An arginine on a loop of the target, a bacterial DUF4440 domain-containing protein, sits where the VH and VL domains of an antibody Fv meet, pairing with an acidic side chain from each.

Target sequence: MEPCLDTDPALLDVLETLRRLEPIFHRPEQGTRREDFERMTEADFWEVGASGQRYSRNYVLGVLDARHGHIGDAFWQTSDFRCQAIAPDNYLLTYTLAQSTRTTRRATIWRRTADGWKIVYHQGTVVAAT

Starting Fv: VH: QVQLQESGPGLVKPSETLSLTCTVSGFSLTNVYDHWVRQAPGKGLEWLGVINDKRTTGYNTPFTSRLTISVDTSKNQFSLKLSSVTAADTAVYYCARAVDDTFAHWGQGTLVTVSS VL: EIVLTQSPDFQSVTPKEKVTITCRASQSVRDELHWYQQKPDQSPKLLIKHASTLESGIPSRFSGSGSGTDFTLTINSLEAEDAATYYCQQIYSDPLTFGQGTKLEIK

Predicted structure:
């Protein structure tokens, strides 16, 4: 039984803003250097990769910085966006991400701050082939 | 169980189009990713591109102007066309299906020789 | 593009010997690295997924380790049937890439 994933009309502007920032770290217009990724993340940011591995902020920033501004080929497609307010200025964004070897469901907690939007938490979950 | 089989001409003339088909038998699955990979004689594996069950494609950068991958779901087939071939395109061509991140299913491979 | 460099390119080995093959990535691929075995005139066969997870049906003498940029495939107590070429593959970033291969031959 599939969920109903409608976004509250009051949140559609937030949804559109956040949709343009996803998938996280794959948008070179958001910057490509460590300091850019530091600006996009809260100090206690962490994530769970789609395989279930947990990654600290420092590990993630180091991996992203080691790319030296080289974003890989952009075979990805996003769909099924839903935005939900979970606290003042804090939003849960969920979506589906198709990549070259798998489909995943993604959840990102975004926080609106005086310094812009920052990622609090990200998690991917593999959608099994059926 | 899923089985993949490449088919097509084994000899292609320079400047023409290499055309291959991969026939998939066994279960049809959703959320699968079908790939073409090639291997020049005595060399390593080279990824060419991918198509998924929703017909989204991705191509390796050197091939973006010459490569087309397509699918015919009524026949359980996906296909490769590589235009303007040269001797450098001589290789064994594999189709492979990625399921949950891995290339768990491979065809047996077909040698395509580009020669006058 | 992420370059995977395997070492050694070739190794002649004695049965029952422990064999170690390395794969180094030009940038971090986290744990998104797989190992394949390819015997002459055959298609590749998946051995290890996500750096360290043994694929179903693969003998337990095969194991993998590593994360980030440095990965190792180990064959404990080599058997004659393990003579093959071994490839690492990253799936972290498109284009998907393979290492150049490591050929093992039995003495």

Numbering is sequential along each chain, and residues without a VH or VL label belong to the target. All structures and mutational effects here come from computation, not experiment.

The arginine, Arg102, follows Gln99, Ser100 and Thr101 in its loop. In the starting model, CDR-H1 also reaches the target's C-terminal tail, CDR-H2 covers Phe75, and CDR-L1 lies against the helix bearing Tyr59 and Val63. Each variant is built on the best design so far, called the template.

## Variant 1: VH Thr56

Introduced into the template, VH Thr56 to Arg produces essentially no change in predicted binding. Threonine rests on Phe75 and hydrogen bonds to Gln77. Arginine keeps the Phe75 contact and bonds to the Trp76 backbone instead, apparently an even trade. The template stays.

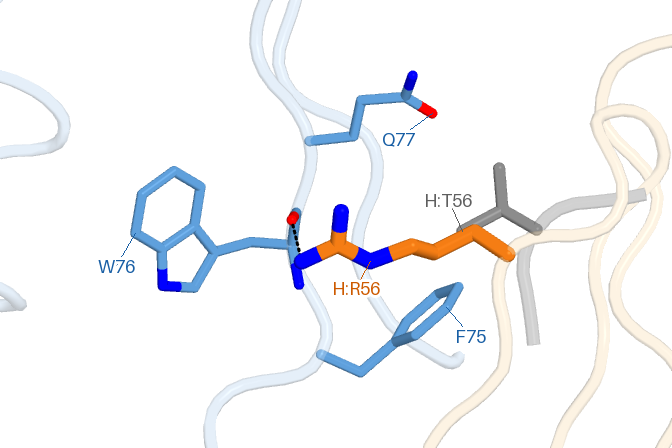
VH Thr56 to Arg beside Phe75, Trp76 and Gln77, with the old side chain gray, the new one orange and target residues blue. In every panel, a dashed line is a polar contact in that particular model; a bond that most other predictions lack is treated as absent in the text.

## Variant 2: VH Asn31, VL Arg30 and VL Asp94

Judged against the template, VH Asn31 to Met, VL Arg30 to Trp and VL Asp94 to Lys confer greatly diminished predicted binding and are dropped. The variant cannot be placed reliably, so only the old contacts offer clues. VH Asn31 merely grazes the target, but VL Arg30 forms a salt bridge with Glu47 and VL Asp94 hydrogen bonds to Ser100. Disrupting these polar pairings may contribute.

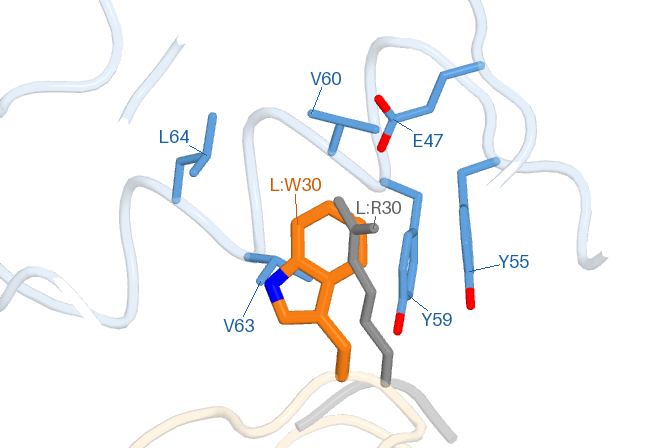
VL Arg30 to Trp near Glu47, Tyr55, Tyr59 and Val63.

## Variant 3: VH Thr30, VH Thr56 and VL Arg30

With VH Thr30 to His, VH Thr56 to Arg and VL Arg30 to Tyr, predicted affinity increases relative to the template. VH His30 keeps the backbone pairing with Thr130 but loses threonine's additional hydrogen bond, and VH Arg56 lies against Phe75 and Gln77. VL Tyr30 gives up the Glu47 salt bridge, stays on Tyr55 and Tyr59, and adds Val63. A ring plausibly suits this largely hydrophobic patch, although its effect is not isolated. All three mutations enter the template.

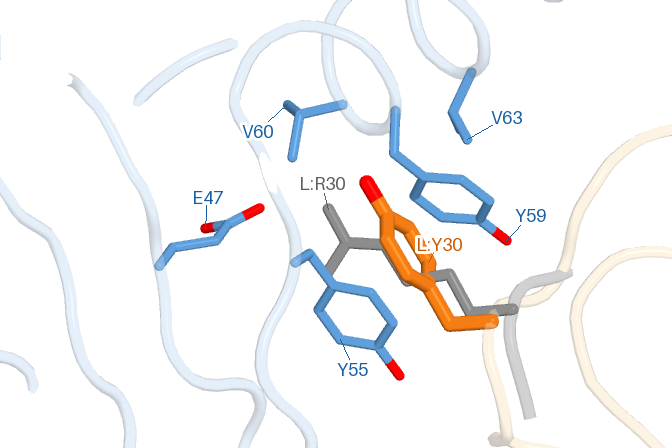
VL Arg30 to Tyr near Glu47, Tyr55, Tyr59 and Val63.

## Variant 4: VH Thr57

Introduced into the template, VH Thr57 to Val produces no appreciable change in computed binding. These similarly shaped residues only brush Phe75, so the hydroxyl probably matters little. VH Val50 loses contact with Ser100 at no evident cost. Threonine stays.

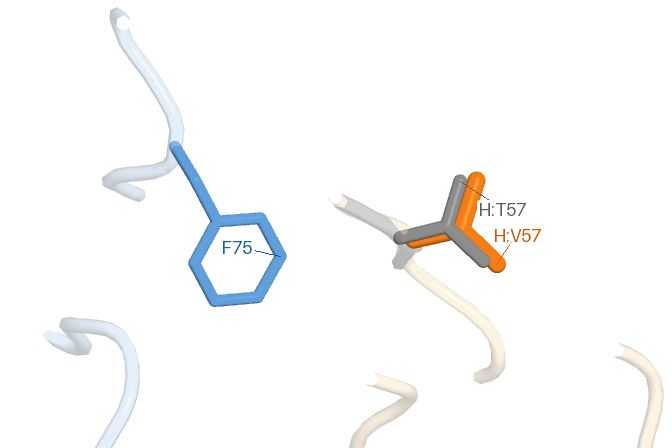
VH Thr57 to Val beside Phe75.

## Variant 5: VH Tyr33, VH Val50 and VL Asp31

Judged against the template, VH Tyr33 to Val, VH Val50 to Ser and VL Asp31 to Thr confer much weaker predicted binding, and no dependable model of the complex emerges. In the template, which is retained, VH Tyr33 spans Phe75 and the loop from Gln99 to Arg102, hydrogen bonding to Thr103 and the Arg102 backbone. VH Val50 covers Phe75 and Ser100, while VL Asp31 bonds to Ser51. The smaller VH side chains may leave the loop unsupported, and valine has no polar tip to offer it.

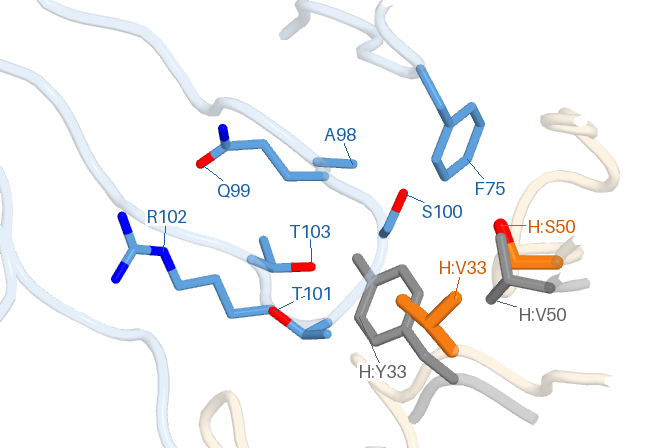
VH Tyr33 to Val and VH Val50 to Ser beside Phe75 and Ala98 through Thr103.

## Variant 6: VH His30, VL His50 and VL Tyr92

With VH His30 to Ile, VL His50 to Ser and VL Tyr92 to Ile, modelled affinity decreases relative to the template. The backbone bond to Thr130 survives. VL Ser50 loses histidine's faint contact with Ser51, and VL Ile92 skims Arg67 but no longer Val63. Such small changes do not clearly explain the loss. None is kept.

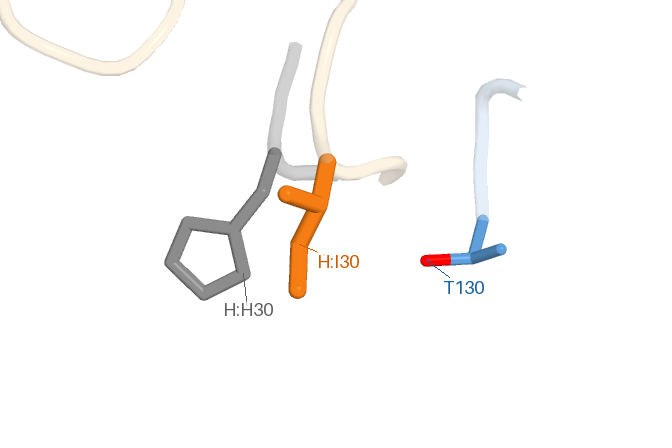
VH His30 to Ile beside Thr130.

## Variant 7: VH His30

Introduced into the template, VH His30 to Gln produces about the same predicted binding. Either residue holds Thr130 backbone to backbone, which likely explains the tolerance. VH Val50 again slips off Ser100, and histidine stays.

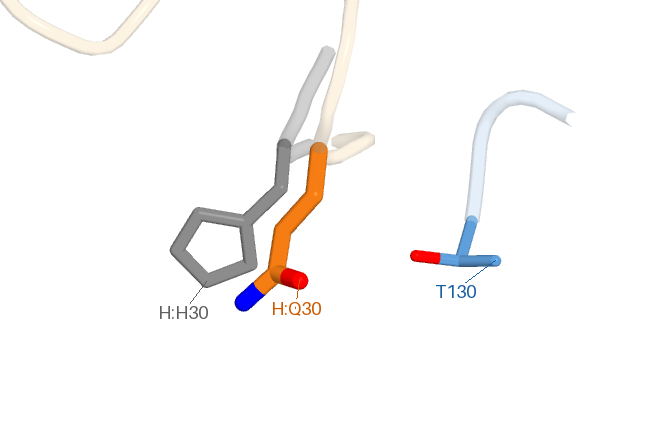
VH His30 to Gln beside Thr130.

## Variant 8: VL Ser28

Judged against the template, VL Ser28 to Ala confers improved predicted binding. Alanine forfeits serine's hydrogen bond to Tyr59 but remains against Val63. Meanwhile, VL Tyr30 gains a hydrogen bond to Glu47, and VH Asp100 meets Val126. A methyl group may suit the nonpolar valine better and let CDR-L1 settle, so losing a hydrogen bond need not be costly. The mutation is carried forward.

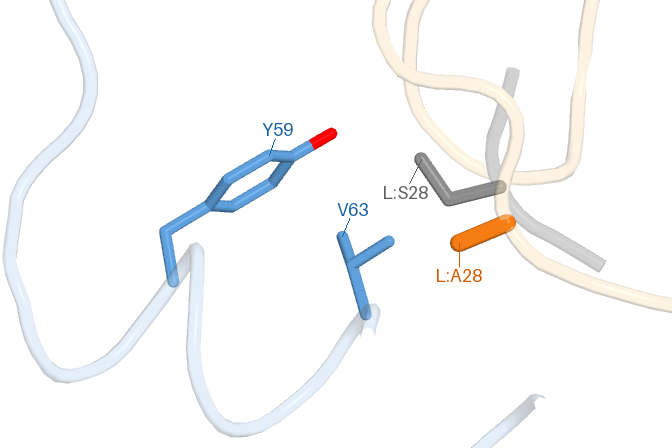
VL Ser28 to Ala beside Tyr59 and Val63.

## Variant 9: VH Asp101

With VH Asp101 to Ile, predicted affinity falls below the template's. Aspartate forms a salt bridge with Arg102 and hydrogen bonds to Thr101, including backbone to backbone. Isoleucine only leans on Arg102 and Val126, while VH Tyr33 loses Phe75 and Gln99. Nonpolar contact apparently cannot replace the charge pairing and hydrogen bonding, and aspartate stays.

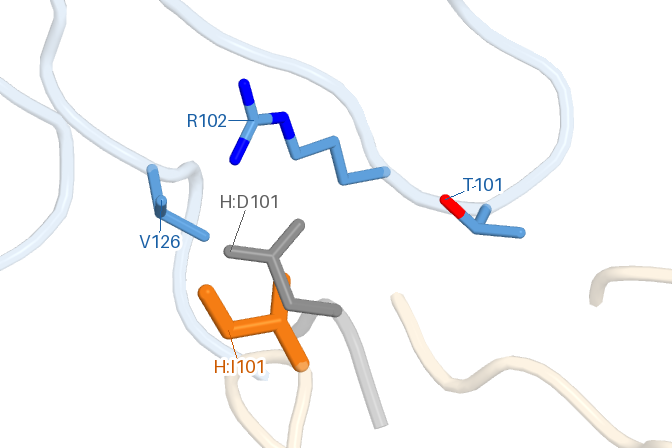
VH Asp101 to Ile among Thr101, Arg102 and Val126.

## Variant 10: VH Tyr33, VH His35 and VL Tyr30

Introduced into the template, VH Tyr33 to Glu, VH His35 to Leu and VL Tyr30 to Ser produce a large loss in predicted binding and are discarded. The bound arrangement is too uncertain to read. Leucine cannot reproduce histidine's hydrogen bond to the Ser100 backbone, serine is probably too small to span Tyr55, Tyr59 and Val63, and glutamate may bury a charge against the loop. Any of these could contribute.

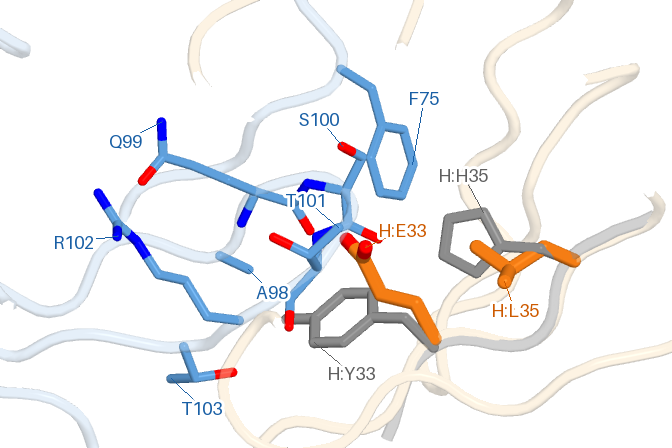
VH Tyr33 to Glu and VH His35 to Leu, laid onto the template's pose beside Phe75 and Ala98 through Thr103.

## Variant 11: VH Tyr33, VL Pro95 and VL Leu96

Judged against the template, VH Tyr33 to Gln, VL Pro95 to Leu and VL Leu96 to Ile confer improved computed binding. Glutamine gives up Phe75, Gln99 and Thr103, yet still lines Ser100 through Arg102 and bonds to the Arg102 backbone, so the ring appears dispensable here. VL Ile96 fits against Ser100 and Thr101, which leucine hardly reaches. Neither residue at VL position 95 makes lasting target contact, so any effect there is presumably indirect. A closer fit around the loop may explain the gain, but credit belongs to the set, which enters the template.

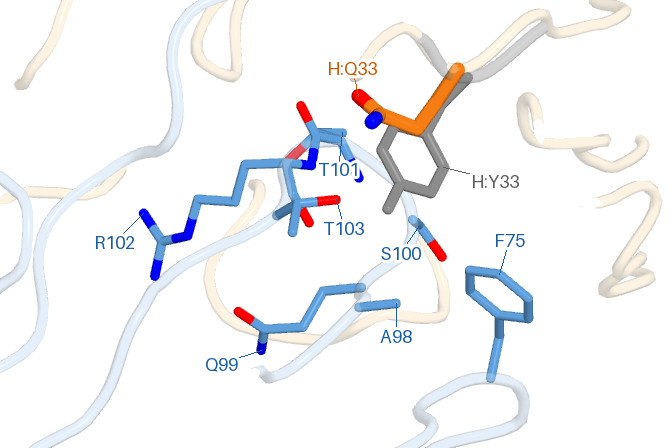
VH Tyr33 to Gln beside Phe75 and Ala98 through Thr103.

## Variant 12: VH His30, VH Gly58 and VL Ser93

With VH His30 to Gln, VH Gly58 to His and VL Ser93 to Ala, predicted affinity drops far below the template's. Glancing contacts become closer ones, with VH His58 on Phe75 and VL Ala93 on Gly72. However, VH Gln30 releases Thr130, VH His35 no longer rests on Ser100, and VL Gln27 and VL Ala28 leave the helix. Since the glutamine alone is tolerated in variant 7, the other mutations, or the combination, may shift the Fv. The template stands.

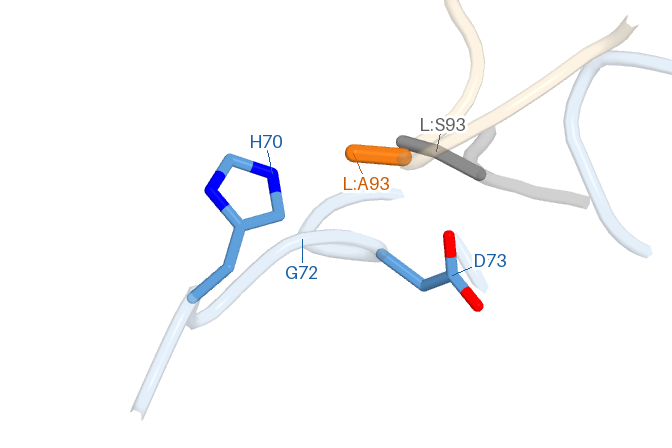
VL Ser93 to Ala near His70, Gly72 and Asp73.

## Variant 13: VH Asp101

Introduced into the current template, VH Asp101 to Ile produces a loss in predicted binding, as it does in variant 9. The Arg102 salt bridge and Thr101 backbone bond give way to packing against Arg102 and Val126. VH Gln33 and VH His35 also lose their bonds to the loop backbone, suggesting that aspartate helps align its neighbors. It is retained.

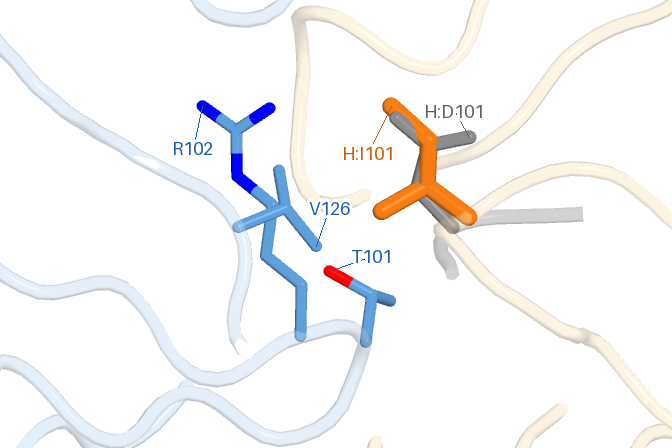
VH Asp101 to Ile beside Thr101, Arg102 and Val126.

## Variant 14: VH Gly58, VH Asp100 and VH Phe103

Judged against the template, VH Gly58 to Asp, VH Asp100 to Phe and VH Phe103 to Pro confer sharply diminished predicted binding and are not adopted. VH Asp58 gains a hydrogen bond to Ser100, VH Phe100 extends from Val126 to Ala128, and VH Pro103 loses a light touch on Thr101. VH Gln33 and VH His35 again release the loop backbone, and the new contacts seemingly cannot compensate. Proline may distort CDR-H3, or VH position 58 may lack room for a side chain.

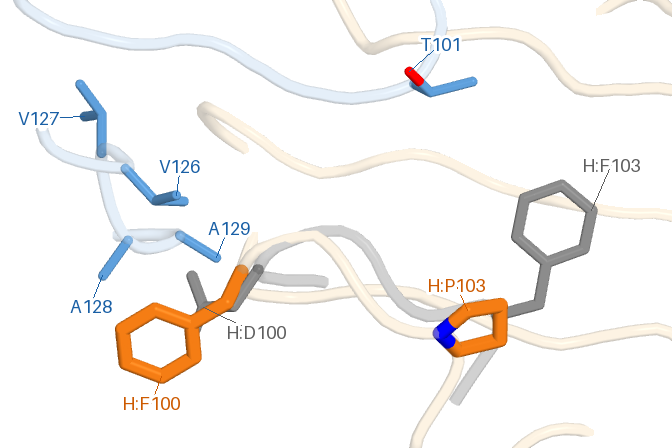
VH Asp100 to Phe and VH Phe103 to Pro near Thr101 and Val126 through Ala129.

## What the predictions favor

The best design is variant 11, predicted to bind far better than the start, with moderate confidence in its modelled interface. It carries His30, Gln33 and Arg56 in VH, and Ala28, Tyr30, Leu95 and Ile96 in VL.

Final Fv: VH: QVQLQESGPGLVKPSETLSLTCTVSGFSLHNVQDHWVRQAPGKGLEWLGVINDKRRTGYNTPFTSRLTISVDTSKNQFSLKLSSVTAADTAVYYCARAVDDTFAHWGQGTLVTVSS VL: EIVLTQSPDFQSVTPKEKVTITCRASQAVYDELHWYQQKPDQSPKLLIKHASTLESGIPSRFSGSGSGTDFTLTINSLEAEDAATYYCQQIYSDLITFGQGTKLEIK

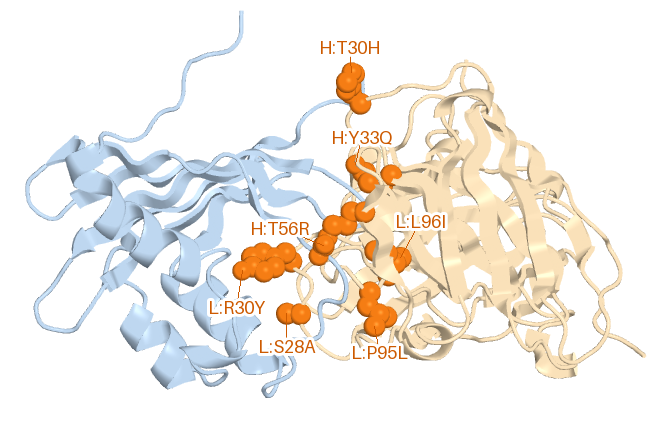
The final complex, with the target pale blue, the Fv pale orange and side chains that differ from the start as orange spheres.

The predictions favor a close grip on Ser100, Thr101 and Arg102. Acidic VH Asp101 and VL Glu32 pair with the arginine, although only the former is tested directly. Neutral polar side chains, VH Gln33 and VH His35, bond to the loop backbone, as does VL Asp94 despite the nearby like charge of Asp73. Aliphatic VH Val50, VH Ala98, VL Ile91 and VL Ile96 enclose the loop.

At the helix, the models prefer a small nonpolar residue at VL position 28, alongside a tyrosine at VL position 30 that combines aromatic packing with a bond to Glu47. VH positions 30, 56 and 57 tolerate some change. The predictions argue against a hydrophobic replacement for VH Asp101 and, less certainly, against any side chain at VH Gly58. They also disfavor gaining contacts elsewhere at the expense of hydrogen bonds to the central loop's backbone.